Our target is a peptidase from Streptococcus, with this sequence: MGLGKISYDPNQHEILRSELNRIQSNFENLMAELEKVKNVVENELKGEAASNLEISISNLMNKLSQENSNWSTVIGNARTVEDELKNADRQAASVSVSP

We start from this 73-residue minibinder: NSLYEGLSEGEKKALRAVERLLRVVIDFIKEIRSEAIKMADFLKKFDSEKLRNIRENLEERIAFLTEVLEELN

In silico complex, binder last:
């Protein structure tokens, strides 16, 4: 019955925290790189090849901008799991899970 | 061969910069997808509806990123 409940294992707690931080950092870096791509296309490229490339990059940026809210929600909820692990660790005598 | 020979030196430099930046973007998308897969796998170990909802949302994001990577390749 203990399978599948949130573990008090400190190593799994650190793994979850590390993955949350990595995902958030990588997403922020992704959005920063997309702005660099946008700036180069807008400021440095001209002509018909530039127009096609700008359209493709703008579509990618729009898709990923919409995803940013979705990823912020997922990361926020995953951090709630991390907080529950920390609370369970502090309250070792209160391990019961609400049904 | 006239596609690239007709470009100015400035245009060639800008296209090389865009190609470099897009490769970095692809690498970040791959990294985020990989981290999301790891977290979804980690969450499978828990029997919690709250964690199952998080895992399902992660799987939707993984599918979206997979589609984006296919479009970029």
């Amino acid at each position: 019955m203990g399978l599948g409940k949130i573990s008090y294992d400190p190593n799994q707690h650190e793994i979850l925290r590390s993955e949350l931080n990595r995902i958030q950092s990588n997403f922020e870096n992704l959005m920063a790189e997309l702005e660099k791509v946008k700036n180069v296309v807008e400021n440095e490229l001209k002509g018909e090849a530039a127009s096609n490339l700008e359209i493709s990059i703008s579509n990618l940026m729009n898709k990923l901008s919409q995803e940013n809210s979705n990823w912020s929600t997922v990361i926020g909820n995953a951090r709630t799991v991390e907080d529950e692990l920390k609370n369970a660790d502090r309250q070792a005598a209160s391990v019961s899970v609400s049904p | 061969n006239s596609l690239y020979e007709g470009l100015s030196e400035g245009e060639k430099k800008a296209l090389r910069a865009v190609e470099r930046l897009l490769r970095v973007v692809i690498d970040f998308i791959k990294e985020i997808r990989s981290e999301a897969i790891k977290m979804a796998d980690f969450l499978k170990k828990f029997d919690s509806e709250k964690l199952r909802n998080i895992r399902e949302n992660l799987e939707e994001r993984i599918a979206f990123l997979t589609e984006v990577l296919e479009e970029l390749n």

Every structure and binding effect I describe is a computational prediction, not a measurement.

The first mutant has two swaps in the binder's first helix, L to V at position 22 and E to R at position 31. Its predicted affinity stands far below that of the start. Originally, L22 rests against target V37 and E31 against target N26. The mutant yields no reliable pose, so we cannot say what breaks. The start remains the template, our best design so far.

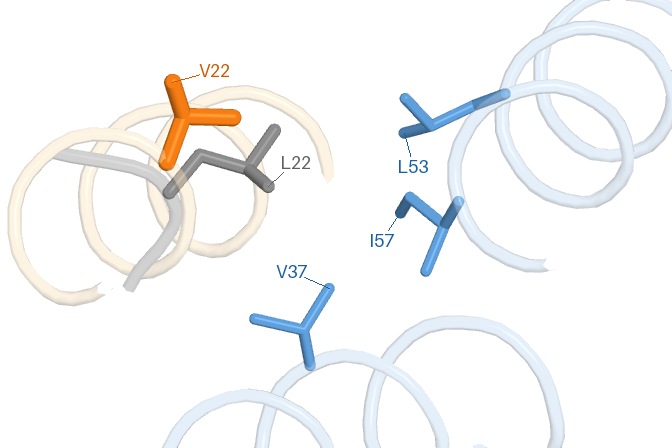
L to V at position 22, overlaid on the earlier pose, with the old side chain gray, the new orange, and target V37, L53 and I57 blue. These views use one predicted model apiece and draw its polar contacts as dashes; the discussion ignores those that don't recur across predictions.

Next comes F to L at position 42. In silico, affinity declines relative to the template. Late in the first helix, F42 lies against target Q12 and L16. Leucine may be too small to cover that patch, though this mutant's placement is also uncertain.

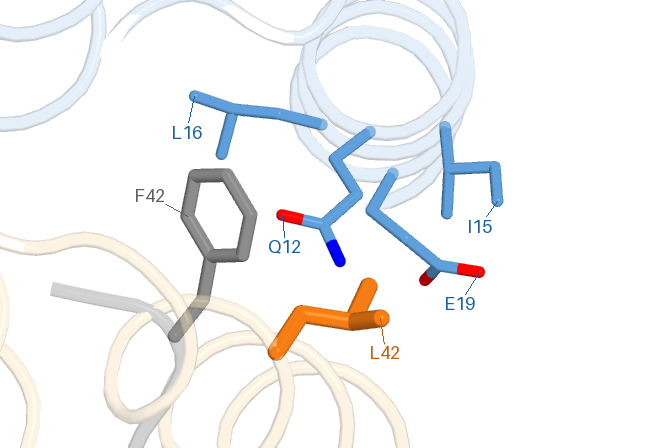
F to L at position 42, with target Q12, I15 and L16.

Now take A to E at position 17 with L to R at position 21. Carrying both, the modeled complex appears far more stable, and this mutant becomes the template. Either residue at 17 only grazes target V40. R21 keeps leucine's contacts with target K36 and V37 and adds a salt bridge to target E33. That bridge plausibly outweighs repulsion from K36, but the two swaps are not separated here.

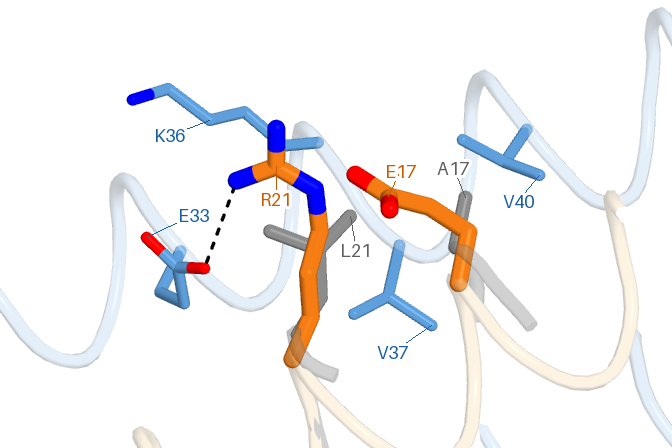
A to E at position 17 and L to R at position 21, with target E33, K36, V37 and V40.

The binder with V to A at position 25 and F to M at position 42 is predicted to underperform the template. Alanine keeps valine's contacts with target E33 and L34 but loses target L30, while methionine trades target Q12 and L16 for I15. Either loss of packing could be responsible.

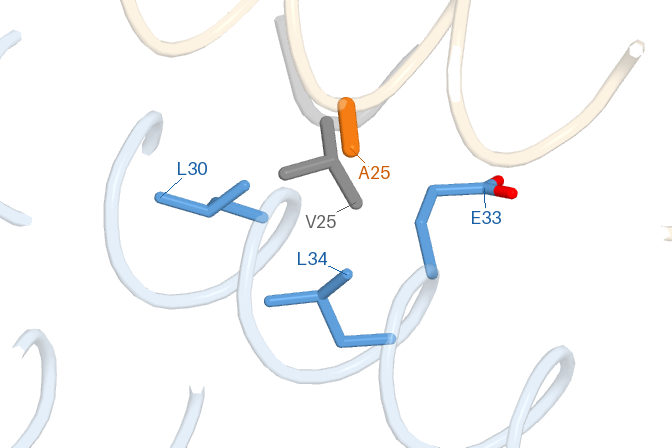
V to A at position 25, with target L30, E33 and L34.

With E to Y at position 71, in the second helix, predicted engagement with the target likely fades. E71 forms a salt bridge with target K63, whereas the uncharged tyrosine finds no lasting partner. Losing that charge pair is the probable cost.

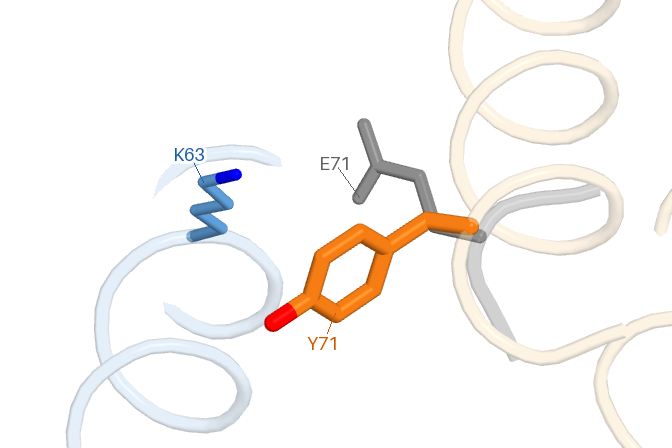
E to Y at position 71, with target K63.

What is modeled next is A to L at position 36, and it appears to impair binding. Alanine touches target W71, and leucine reaches target I23 too. Other contacts shift, however, and binder L58 loses W71. Perhaps extra bulk on the first helix disturbs the seating of the second.

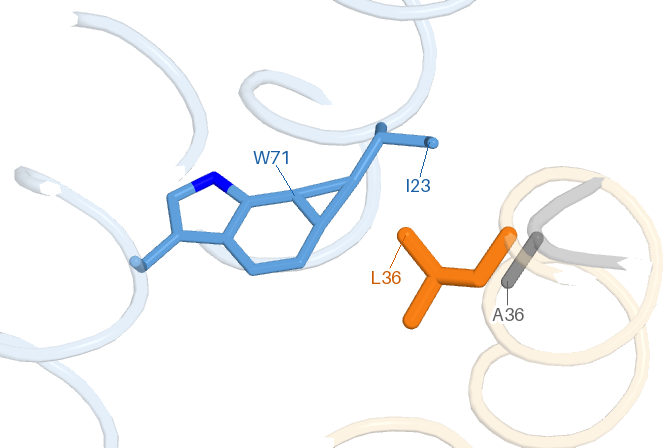
A to L at position 36, with target I23 and W71.

After E to D at position 31 and F to L at position 46, predicted affinity stands about level with that of the template, which we keep. The shorter aspartate gives up a hydrogen bond to target N26, so that bond seems dispensable. In the binder's connecting loop, either residue at 46 merely brushes the area around target Q12.

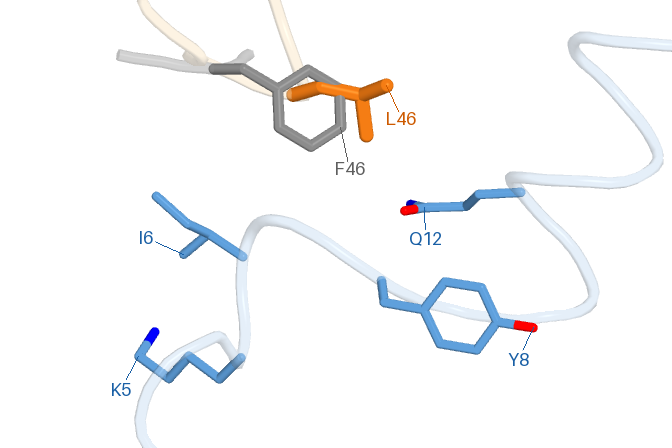
F to L at position 46, with target I6, Y8 and Q12.

Consider L to I at position 58, in the second helix. In silico, affinity improves, giving us a new template. Both isomers sit against target W71 and V74, so the local contacts do not explain the gain. Isoleucine branches closer to the backbone and may adjust the fit, since farther away binder F42 picks up target I15, and binder F46 settles against target Q12.

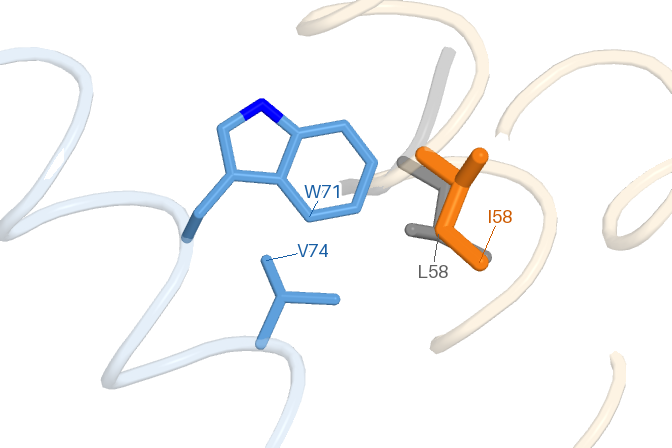
L to I at position 58, with target W71 and V74.

Carrying R to W at position 61, the modeled complex appears far less stable than the template. Arginine stretches across target E67, N70, W71 and V74, forming a salt bridge with E67. Tryptophan manages a hydrogen bond to E67 and contact with W71, while several first-helix contacts disappear. A rigid, neutral ring seems a poor substitute for a flexible, charged chain here.

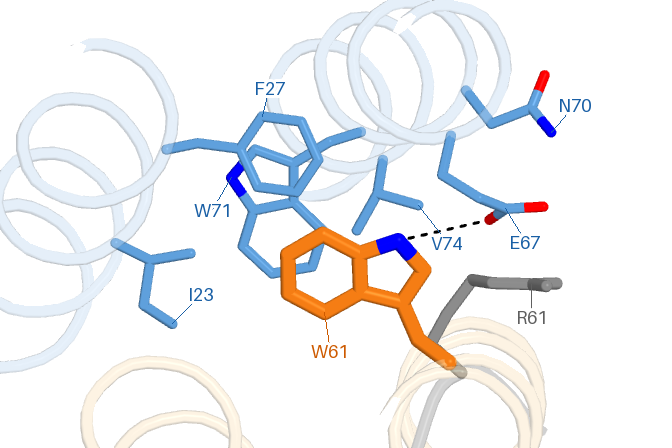
R to W at position 61, with target E67, N70, W71 and V74.

The binder with R to Y at position 21 is expected to underperform the template. Tyrosine lies against target K36, V37 and V40, but the salt bridge to target E33 is gone. Packing alone apparently cannot replace the charge.

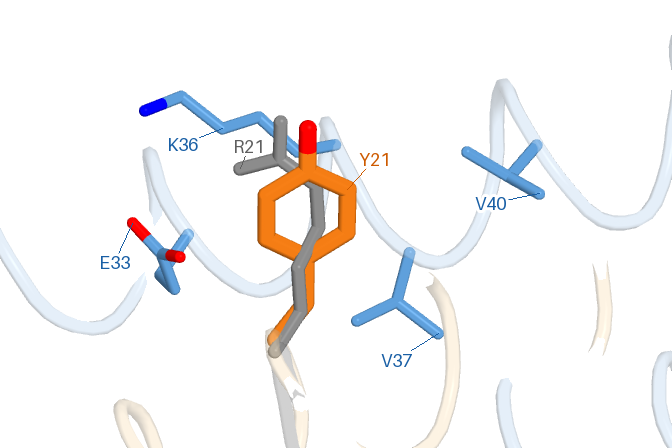
R to Y at position 21, with target E33, K36, V37 and V40.

What about R to N at position 21? Predicted engagement likely fades sharply. The short asparagine touches only target V37, losing both the bridge and the contact with target K36. Taken with leucine and tyrosine, this suggests that reach and positive charge both count.

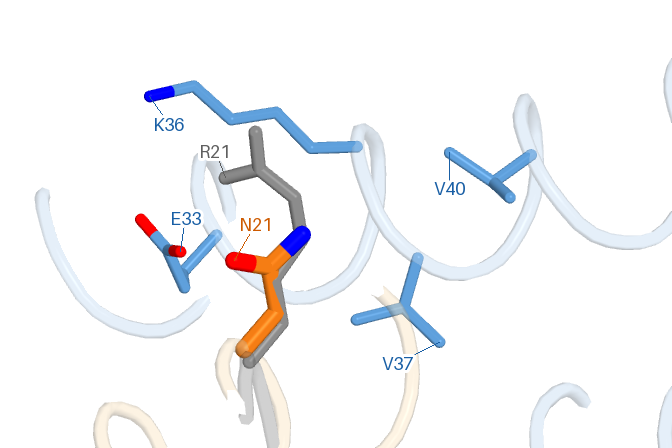
R to N at position 21, with target E33, K36, V37 and V40.

Now we model E to R at position 35, and it appears to enhance binding, so this mutant becomes the template. Glutamate pairs with target R22 while sitting near the like-charged target E19. Arginine reverses that arrangement, and both residues rest on target R22 and I23. The exchange alone does not explain the gain, but new contacts may contribute, including binder I32 with target I23 and binder L43 with target L16.

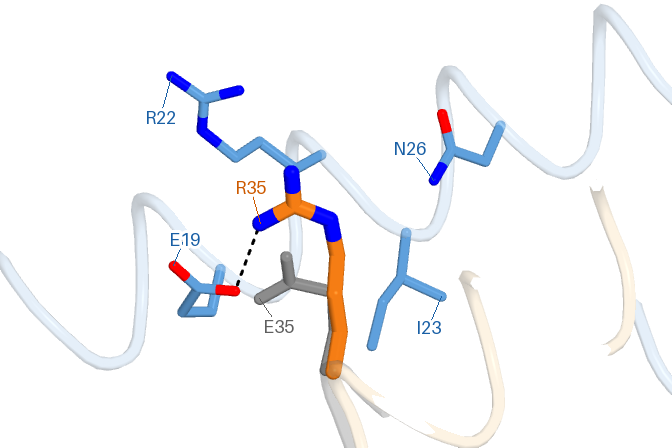
E to R at position 35, with target E19, R22 and I23.

After E to Y at position 11 and L to V at position 15, predicted affinity stands far below that of the template. Both original residues, early in the first helix, lean on target L45. Tyrosine still does, but the shorter valine hardly reaches it, and binder V18, L22 and F28 lose contacts too. This end of the helix may loosen, though we cannot blame either swap alone.

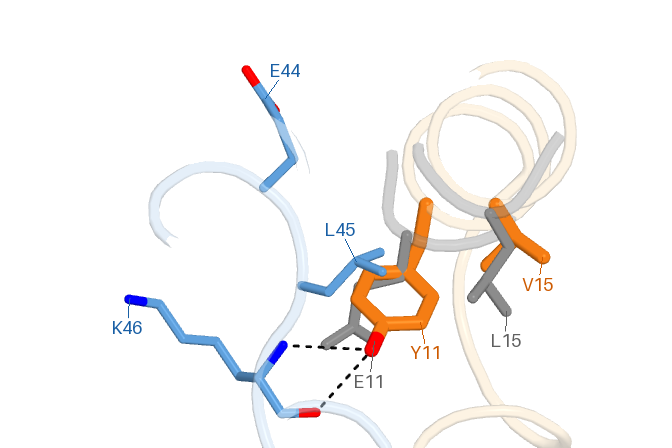
E to Y at position 11 and L to V at position 15, with target E44, L45 and K46.

The next mutant has F to Y at both positions 42 and 46. In silico, its affinity declines. Y42 keeps target Q12 but exchanges target I15 for L16. In this template F46 nestles against target I6, S7, Y8 and Q12, whereas Y46 only skims that region. Burying a hydroxyl may be costly at either site.

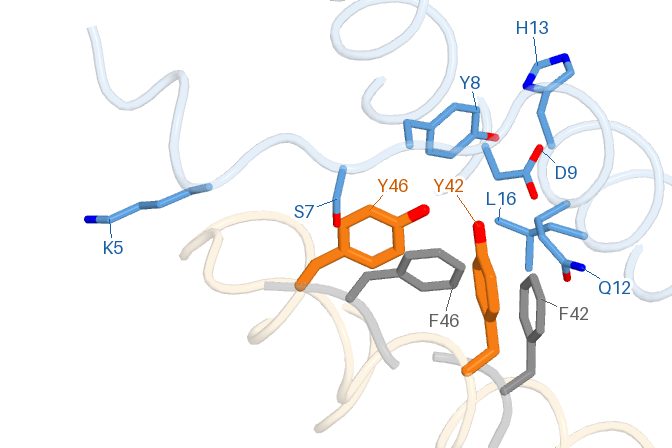
F to Y at positions 42 and 46, with target S7, Y8, Q12 and L16.

Carrying K to L at position 50, the modeled complex appears about as stable as the template, so lysine stays. Leucine keeps the contact with target V81 but drops the salt bridge to target E84. That bridge, at the start of the second helix, seems to add little.

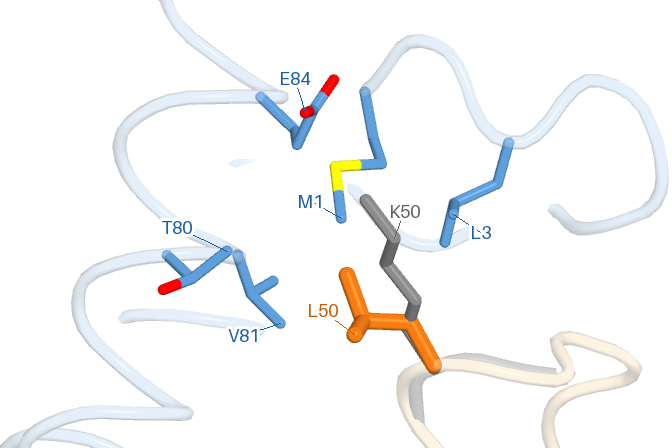
K to L at position 50, with target V81 and E84.

The binder with Y to R at position 4 roughly matches the template in predicted binding, and we keep tyrosine. Neither side chain holds a contact with the target from this opening loop, which probably explains the indifference.

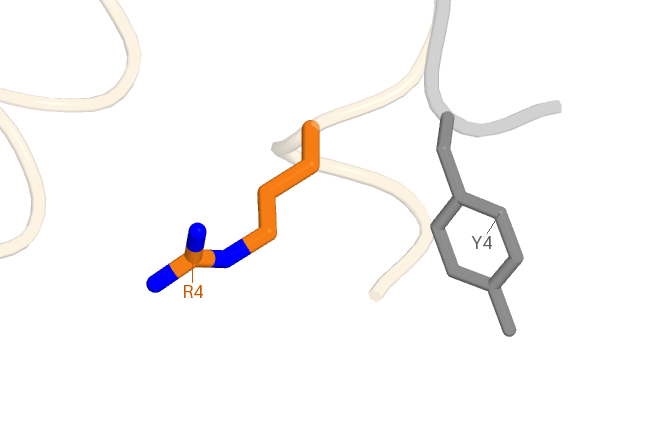
Y to R at position 4, with the old binder overlaid on the new pose and no target residue near enough to draw.

Our best design therefore carries A to E at position 17, L to R at position 21, E to R at position 35 and L to I at position 58. It is predicted to bind far better than the start.

Here is its sequence: NSLYEGLSEGEKKALREVERRLRVVIDFIKEIRSRAIKMADFLKKFDSEKLRNIRENIEERIAFLTEVLEELN

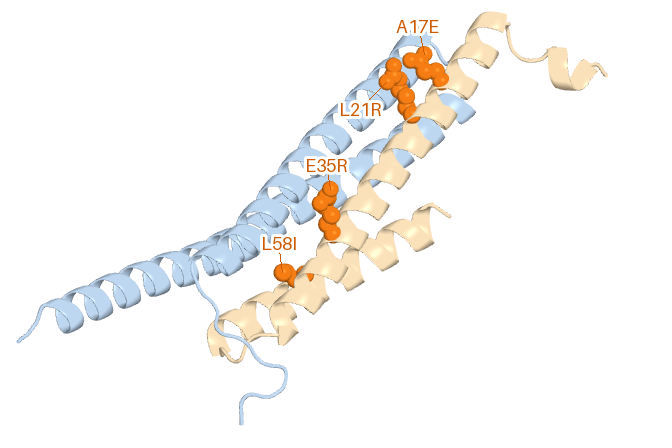
The final complex, with the target pale blue, the binder pale orange, and side chains that differ from the start as orange spheres.

So what does this target want? The predictions favor a long hydrophobic face. On the binder's first helix, L15, L22, V25, I32 and M39 follow the target from L45 to L16. Around target W71, they favor a small alanine at binder position 36 and isoleucine over leucine at 58. Phenylalanine is the preferred residue at binder position 42.

They also favor well-placed charges along that face: arginines at binder positions 21, 35 and 61, facing target E33, E19 and E67, and glutamate at 71, facing target K63. Binder positions 4 and 50 look more forgiving.

What they argue against is replacing the charges at 21, 61 or 71 with neutral side chains, adding bulk at 36, or giving up the ring at 42. Shortening the hydrophobic side chains at 15, 22 and 25 also looks risky, although that evidence comes only from paired swaps.